The binder, an antibody Fv, covered a largely helical surface and its adjoining loops on the UPF0235 protein A4E68_00858 from Thermodesulfobacteriota. No design was made or assayed; all structures and binding effects were computed.

Target sequence: MPTLTVRETDRGVAFQIRVLPRSSRCELAGLHGDALKIRITAPPVEGRANEECIRFLSSLLNVKKSDVAIAAGQKSKNKRVTVAGLTPGDILRAIPENFHDGE

Starting design: VH: EVQLVQSGAEVKKPGESLNISCKASGYSSTYFSIAWVRQLPGKGLEWMGIIYFDKSSTRYSPSFQGQVTISADKSISTAYLQWRSLKASDSAVYYCARAFGYSYDLDLWGRGTLVTVSS VL: QSVLTQPPSVSGAPGQRVTISCAGSSSNTLGDRNVYWYQQLPGTAPKLLIYGNEYRPSGVPDRFSGSKSGTSASLAITGLQAEDEADYYCQSGPSRPSGTTVFGTGTKVTVL

The predicted pose of the binder on its target:
């Protein structure tokens, strides 16, 4: 079973997300490979989708929006996200158990 | 599938000790947290504190710091709420609830444990 | 430490819209704090309705919606139904786990 890969960085953590735009609601949607799959309501217009991802993730992780960045893939459904001030364990605690258990 | 099972109702006298429990069943990971919430008769919800199972660390509301002890036994996925010496004012329903991470979204609740303290 | 004030009660007829406010103190704008909403049906444990200001967990009907502005948050219930008669609580606290959270004072919704 694939699991979310969370890498520690100097300022926090990094992980991959896969974005599903134009959904009826914003929610976690499982894994896509080693990436966290996220449904968002925004159209796949660069600025809108990225803003919604940041807002959703900052709410999910209970951090400031300024702590969350799209570090790569601004124009792609496959994005690298960084979150300042958290550990890999903090990310795993914030998602359902079945997303971080590879068995 | 996942559920929180709380220990049964308690009838106690002032000065007695008490330990009530909240067992998380259906979990396969230690990456979760259990919060305790008090509800006095006819009153609203009060946050008491939370324990993070993976770190065995506890955070208390200032109103409850030193009033109760929150602890856990990771080997059986169980959180505890403990009093050294009960007061009549401790009569309430005590809920446990699961939180994810540092979000306080309590998405799964136990049924509550009624504690009655009277002479 | 903020005090989260809610109206003690609100009422509406079936099919109507009701809103419940959740106000922080004048020194706490709620601007950087997540707000959560819970429904407590009589004699039952609370149930999460809204997390992260606006997000509904799976299974919560879309007639429940949350919003937040700088000094307050709001829960709206549209298409009010008899089974919506319950107590509703907001909850908020600081970002990160450095502090604790508090519940609002609670609002009883009566369906007329």

Residues were numbered sequentially along each chain, not by an antibody convention. At the start, the heavy chain lay mainly against the target stretch from Gly89 to Glu97. The light chain met target Arg25 and Cys26, the helix bearing Arg55, Phe56 and Ser59, and the loops around Asn62 and Gly85. Each mutant was built on the best design so far, the incumbent, and compared with it.

The first mutant had valine in place of heavy-chain Ser33, which had no stable target contact, and threonine in place of heavy-chain Tyr102, which rested on target Asp90 and hydrogen-bonded through its backbone to Asn62. The pair pushed predicted binding upward and was carried forward. Val33 packed against target Arg93, while Thr102 kept the tyrosine's contacts and added a hydrogen bond to the backbone of target Leu61. Either the added packing or the short polar side chain could have been responsible.

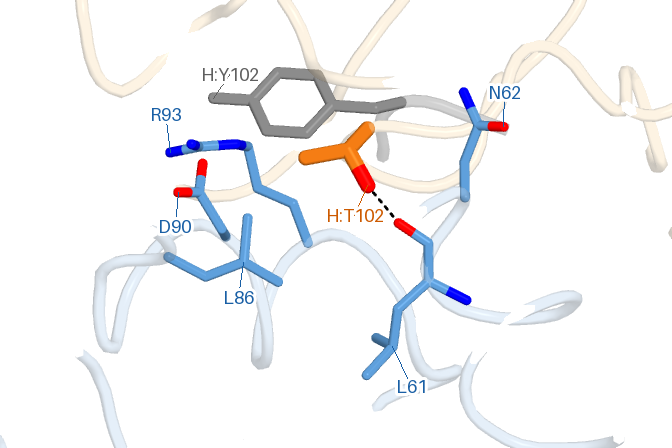
Threonine in place of heavy-chain Tyr102 near target Leu61, Asn62 and Asp90, with the old side chain gray, the new one orange and target residues blue. In every panel, a dashed line is a polar contact in that particular model; the text goes by what most predictions agree on, which may be fewer bonds.

The next mutant had serine in place of heavy-chain Gly101, which shared a backbone-to-backbone hydrogen bond with target Arg93. With this swap, the binder's modelled hold loosened, and the incumbent stayed. Ser101 still touched and hydrogen-bonded to Arg93, but the backbone pairing was gone, as were several polar contacts of light-chain Arg96. Glycine, lacking a side chain, probably let the two backbones approach more closely.

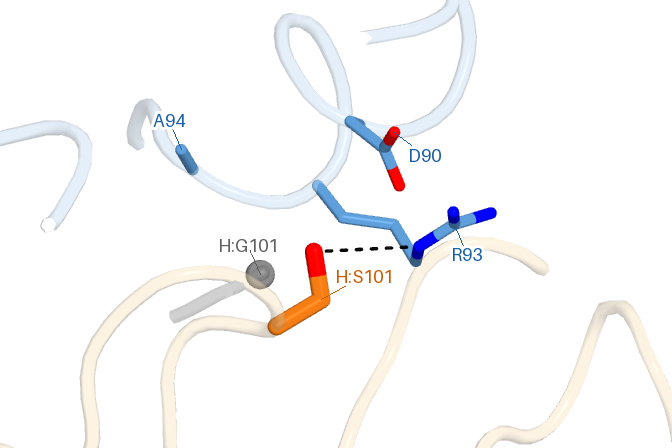
Serine in place of heavy-chain Gly101, with target Asp90, Arg93 and Ala94.

Tyrosine in place of the same heavy-chain Gly101 was then combined with phenylalanine in place of heavy-chain Tyr31, which lay against target Leu92 and Arg93. The predicted effect on binding was strongly unfavorable, and neither swap was kept. The mutant could not be placed reliably on the target. A ring may have crowded the glycine site, but this mutant alone could not separate the two swaps.

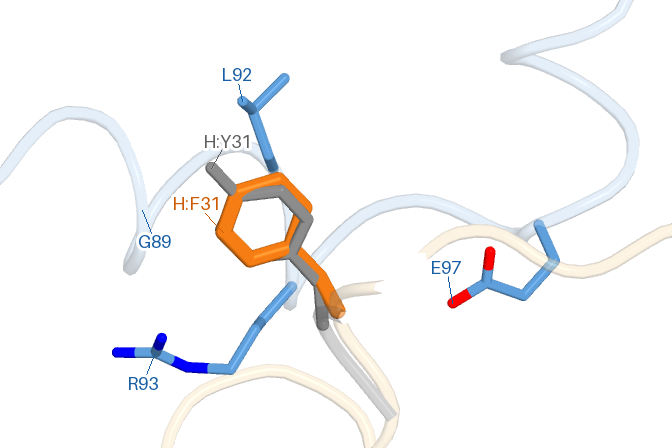
Phenylalanine in place of heavy-chain Tyr31, with target Gly89, Leu92 and Arg93.

The fourth mutant had arginine in place of light-chain Ser95, which only grazed target Asn62. The swap moved predicted binding upward and joined the incumbent. Arg95 packed against Asn62 and hydrogen-bonded to the target backbone at Ser58 and Val63. Its length and hydrogen-bond donors presumably suited the carbonyls near this helix end, outweighing losses that included a salt bridge between light-chain Arg96 and target Asp67.

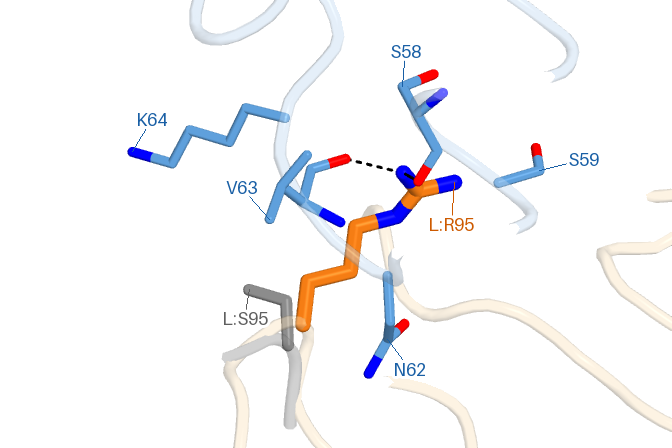
Arginine in place of light-chain Ser95, with target Ser58, Asn62 and Val63.

Next came phenylalanine in place of light-chain Tyr51, a framework residue touching target Phe56, together with tyrosine in place of light-chain Glu54, which formed a salt bridge with target Arg55. With these swaps, the computed hold loosened, and the incumbent stood. Phe51 still met Phe56, whereas Tyr54 only brushed Arg55. Loss of the charge pair was the likelier cause.

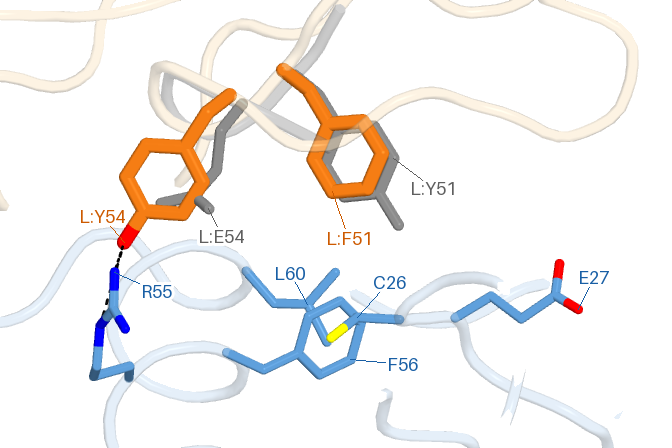
Phenylalanine and tyrosine in place of light-chain Tyr51 and Glu54, with target Arg55, Phe56 and Leu60.

Tyrosine in place of light-chain Glu54, the partner of target Arg55, was then examined alone. Its predicted effect on binding was unfavorable, and it was dropped. Tyr54 made no lasting contact with the target. This swap was thus costly by itself, suggesting that a neutral ring could not stand in for the carboxylate.

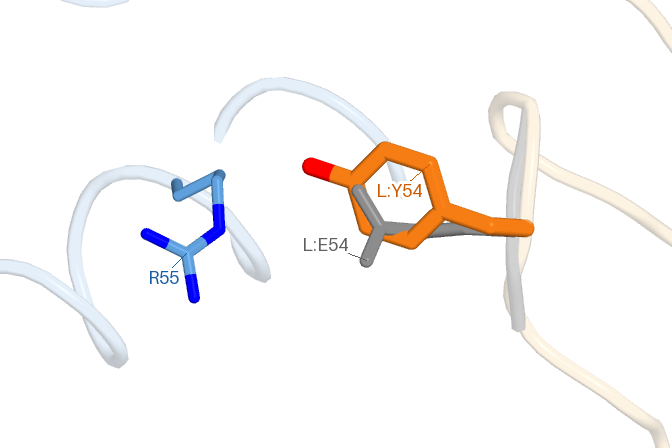
Tyrosine in place of light-chain Glu54, with target Arg55.

The seventh mutant had arginine in place of light-chain Tyr55, whose ring lay against target Cys26, Phe56 and Ser59. The swap drove predicted binding sharply downward and was not kept. No dependable binding arrangement emerged, so new contacts could not be assigned. Arginine plausibly gave up the aromatic packing while bringing a positive charge close to target Arg55.

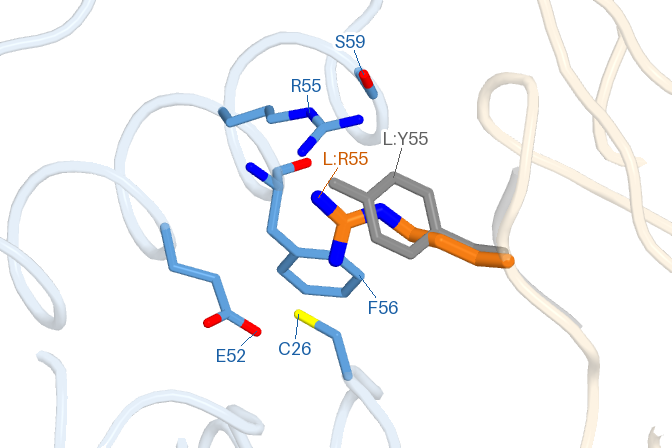
Arginine in place of light-chain Tyr55, overlaid on the earlier design's pose, with target Cys26, Arg55, Phe56 and Ser59.

Leucine was then put in place of heavy-chain Asp54, which both touched target Arg93 and formed a salt bridge with it. The computed effect on binding was strongly unfavorable, and the incumbent remained. The mutant's position on the target was uncertain. Leucine could not balance the charge of Arg93, which may have mattered all the more with positive heavy-chain Lys55 nearby.

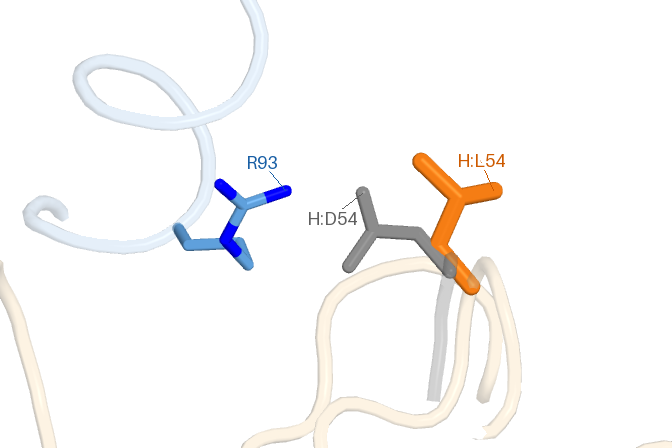
Leucine in place of heavy-chain Asp54, overlaid on the earlier design's pose, with target Arg93.

Another mutant paired leucine in place of light-chain Tyr51, which contacted target Phe56, with aspartate in place of light-chain Gly52, which lightly touched target Ser59. With both swaps, the predicted hold loosened greatly, and both were discarded. No trustworthy pose was available to explain this. Loss of the ring, crowding at the glycine site or an unpaired charge could each have contributed.

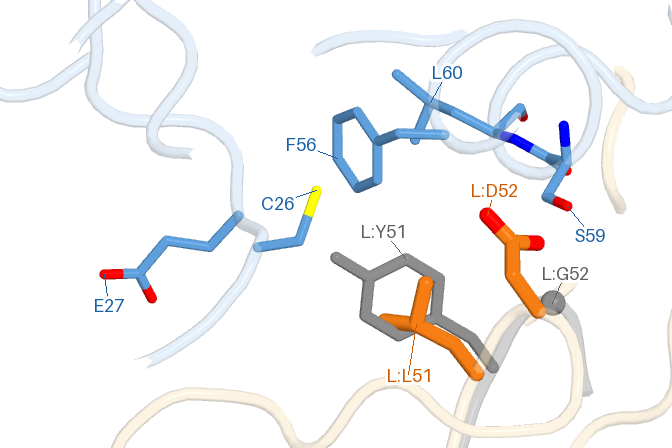
Leucine and aspartate in place of light-chain Tyr51 and Gly52, overlaid on the earlier design's pose, with target Phe56, Ser59 and Leu60.

The tenth mutant had arginine in place of heavy-chain Phe100, which sat against target Ala94, Ile95 and Pro96. The swap pushed modelled binding upward, giving a new incumbent. Arg100 packed against target Leu60 and Ala94 and hydrogen-bonded to the Ala94 backbone, although light-chain Arg95 lost some contacts. The arginine's aliphatic stem probably preserved nonpolar packing while its tip supplied a donor that phenylalanine lacked.

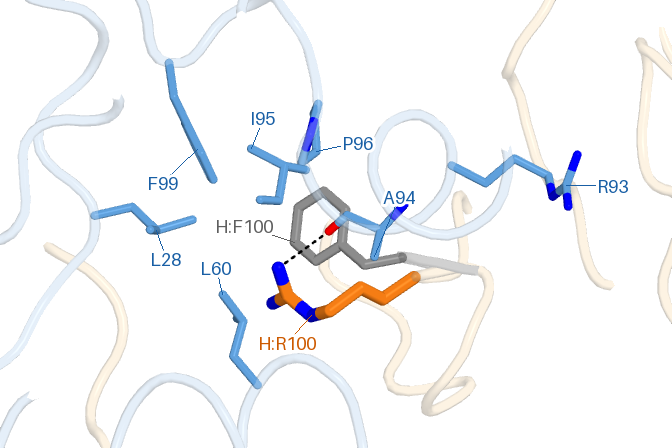
Arginine in place of heavy-chain Phe100, with target Leu60, Ala94, Ile95 and Pro96.

Serine in place of heavy-chain Arg98, which touched target Pro96 and hydrogen-bonded to target Asn98, was next combined with tyrosine in place of heavy-chain Gly101, the backbone partner of target Arg93. The expected effect on binding was strongly unfavorable, and the incumbent stayed. Ser98 had no stable contact. Tyr101 reached target Leu28, Leu60 and Pro96 but lost the backbone bond, and heavy-chain Arg100 lost its Leu60 contact and its bond to Ala94. The ring appeared to displace useful interactions, though the loss of Arg98 may also have counted.

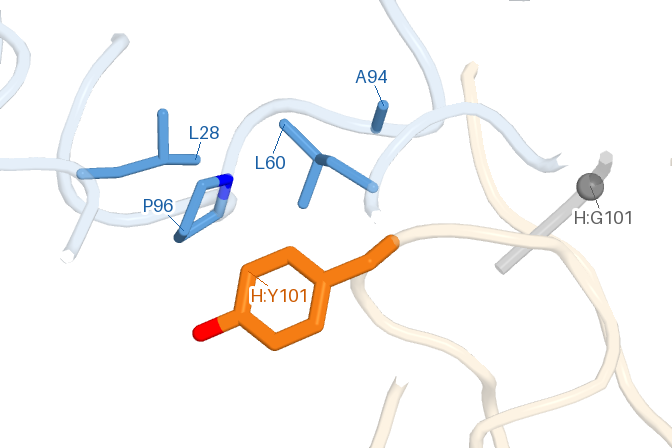
Tyrosine in place of heavy-chain Gly101, with the earlier binder overlaid on the new pose, near target Leu28, Leu60 and Pro96.

The twelfth mutant had aspartate in place of heavy-chain Arg100, which spanned target Leu60 and Ala94. With this swap, the modelled hold became far looser, so arginine was retained. Asp100 kept only the packing against Ala94. It was probably too short to reach Leu60, and a carboxylate could not donate a hydrogen bond to a backbone carbonyl.

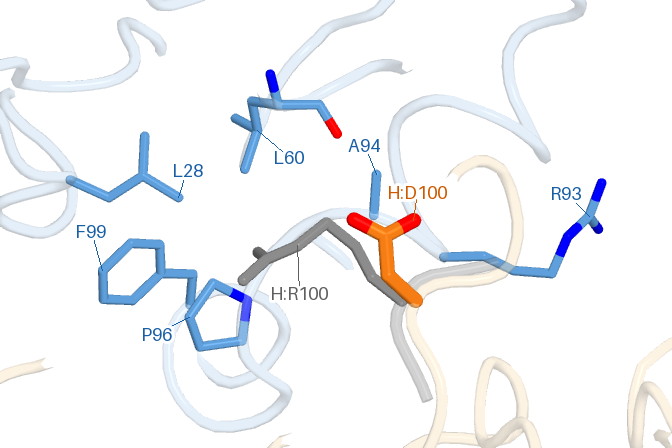
Aspartate in place of heavy-chain Arg100, with target Leu60, Arg93 and Ala94.

Aspartate was also tried in place of light-chain Glu54, the acid facing target Arg55. The swap left predicted binding essentially where it was and was not adopted. Asp54 kept the salt bridge, and new hydrogen bonds from light-chain Gly52 and Tyr55 brought no evident gain. Set beside the tyrosine result, this suggested that charge mattered more here than length.

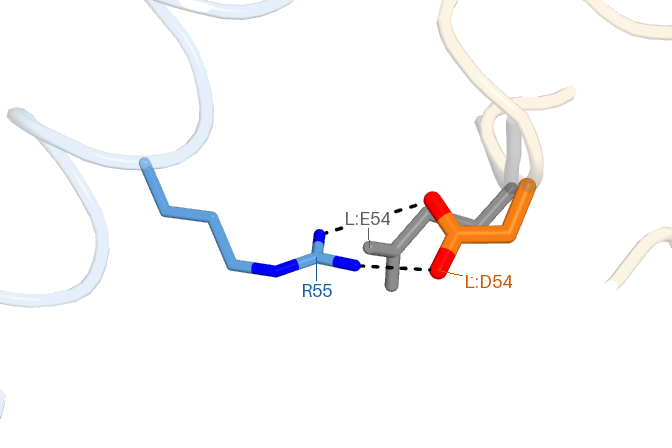
Aspartate in place of light-chain Glu54, with target Arg55.

The next mutant had tryptophan in place of heavy-chain Tyr104 and serine in place of light-chain Pro97; neither original residue consistently touched the target. The predicted effect on binding was favorable, and both swaps entered the incumbent. The new residues made no stable target contact either, so contacts did not explain the gain. A change in loop shape or support was possible, but neither swap could be credited separately.

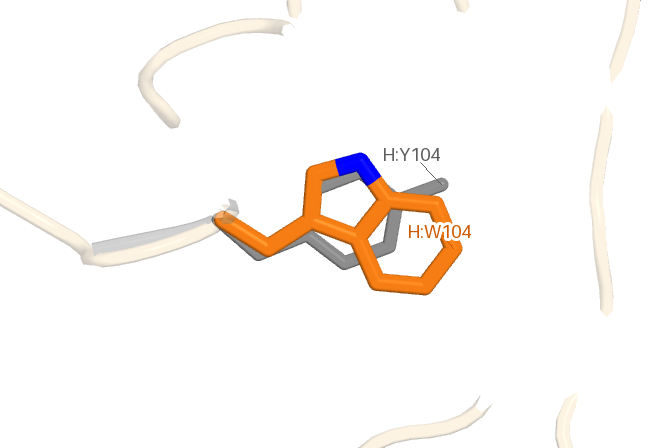
Tryptophan in place of heavy-chain Tyr104, with no target residue close enough to be drawn.

Phenylalanine in place of heavy-chain Tyr31, which rested on target Leu92 and Arg93, was then examined by itself. With this swap, the computed hold was about unchanged, and tyrosine stayed. Phe31 kept both contacts and also touched target Met1, so the hydroxyl seemed dispensable. Although the background had changed, this pointed to heavy-chain Tyr101 as the likely liability in the third mutant.

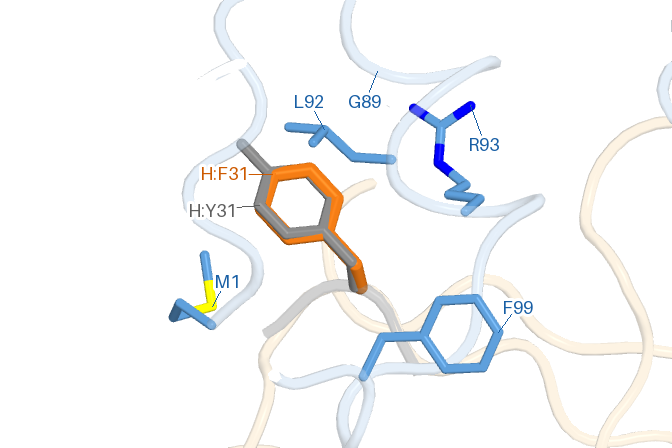
Phenylalanine in place of heavy-chain Tyr31, with target Met1, Leu92 and Arg93.

The sixteenth mutant restored two starting residues: phenylalanine in place of heavy-chain Arg100, which touched target Leu60 and Ala94, and tyrosine in place of heavy-chain Thr102, which engaged target Leu61, Asn62 and Asp90. The pair sent predicted binding sharply downward and was rejected. Phe100 returned to target Ala94, Ile95 and Pro96, leaving Leu60. Tyr102 gained packing against target Leu86 and a hydrogen bond to Asp90 but lost the bond to Leu61. The contacts at Leu60 and Leu61 were apparently worth more than their replacements.

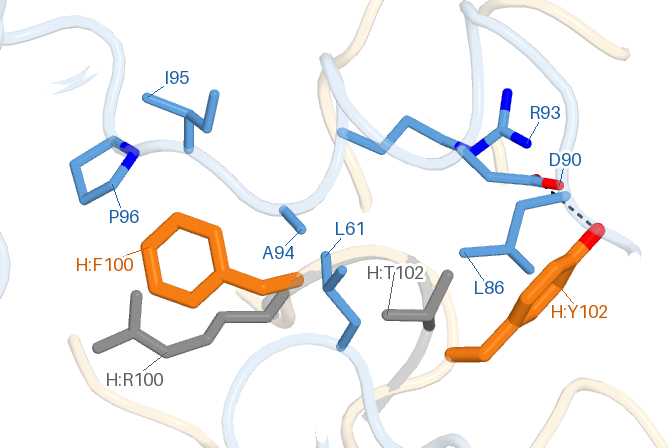
Phenylalanine and tyrosine in place of heavy-chain Arg100 and Thr102, with target Leu61, Asp90, Ala94 and Pro96.

The best design overall was the fourteenth mutant, predicted to bind far better than the start. It carried heavy-chain Val33, Arg100, Thr102 and Trp104 and light-chain Arg95 and Ser97.

Final design: VH: EVQLVQSGAEVKKPGESLNISCKASGYSSTYFVIAWVRQLPGKGLEWMGIIYFDKSSTRYSPSFQGQVTISADKSISTAYLQWRSLKASDSAVYYCARARGTSWDLDLWGRGTLVTVSS VL: QSVLTQPPSVSGAPGQRVTISCAGSSSNTLGDRNVYWYQQLPGTAPKLLIYGNEYRPSGVPDRFSGSKSGTSASLAITGLQAEDEADYYCQSGPRRSSGTTVFGTGTKVTVL

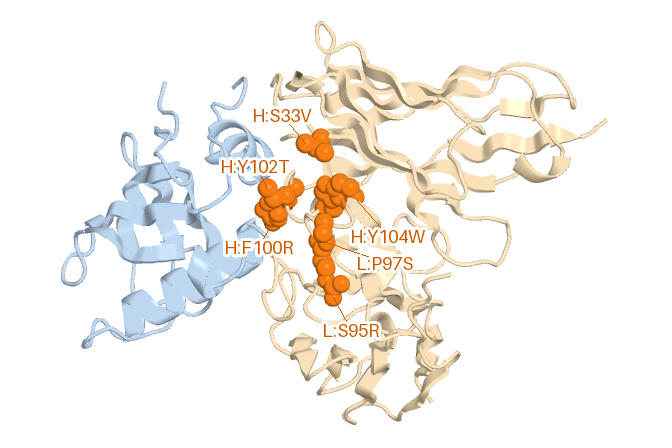
The whole final complex, with the target pale blue, the binder pale orange and side chains that differ from the start as orange spheres.

Taken together, the predictions favored a binder that surrounded target Arg93 with heavy-chain residues: an acid at 54, an aromatic ring at 31 and glycine at 101 for backbone pairing. They also favored heavy-chain arginine at 100, reaching target Leu60 and Ala94, and the jointly introduced valine at 33 and threonine at 102. On the light chain, they favored either acid at 54 opposite target Arg55 and tyrosine at 55 against target Phe56, where Tyr51 also packed. Light-chain Arg95 helped when introduced, though its contacts did not persist in the final model, and heavy-chain Trp104 with light-chain Ser97 helped as a pair without stable target contact.

The predictions argued against neutral residues in place of the acid at position 54 of either chain, a side chain at heavy-chain 101, aspartate at heavy-chain 100, arginine at light-chain 55, and leucine with aspartate at light-chain 51 and 52. Extra aromatic packing did not compensate in mutants that gave up hydrogen bonds to the target's backbone.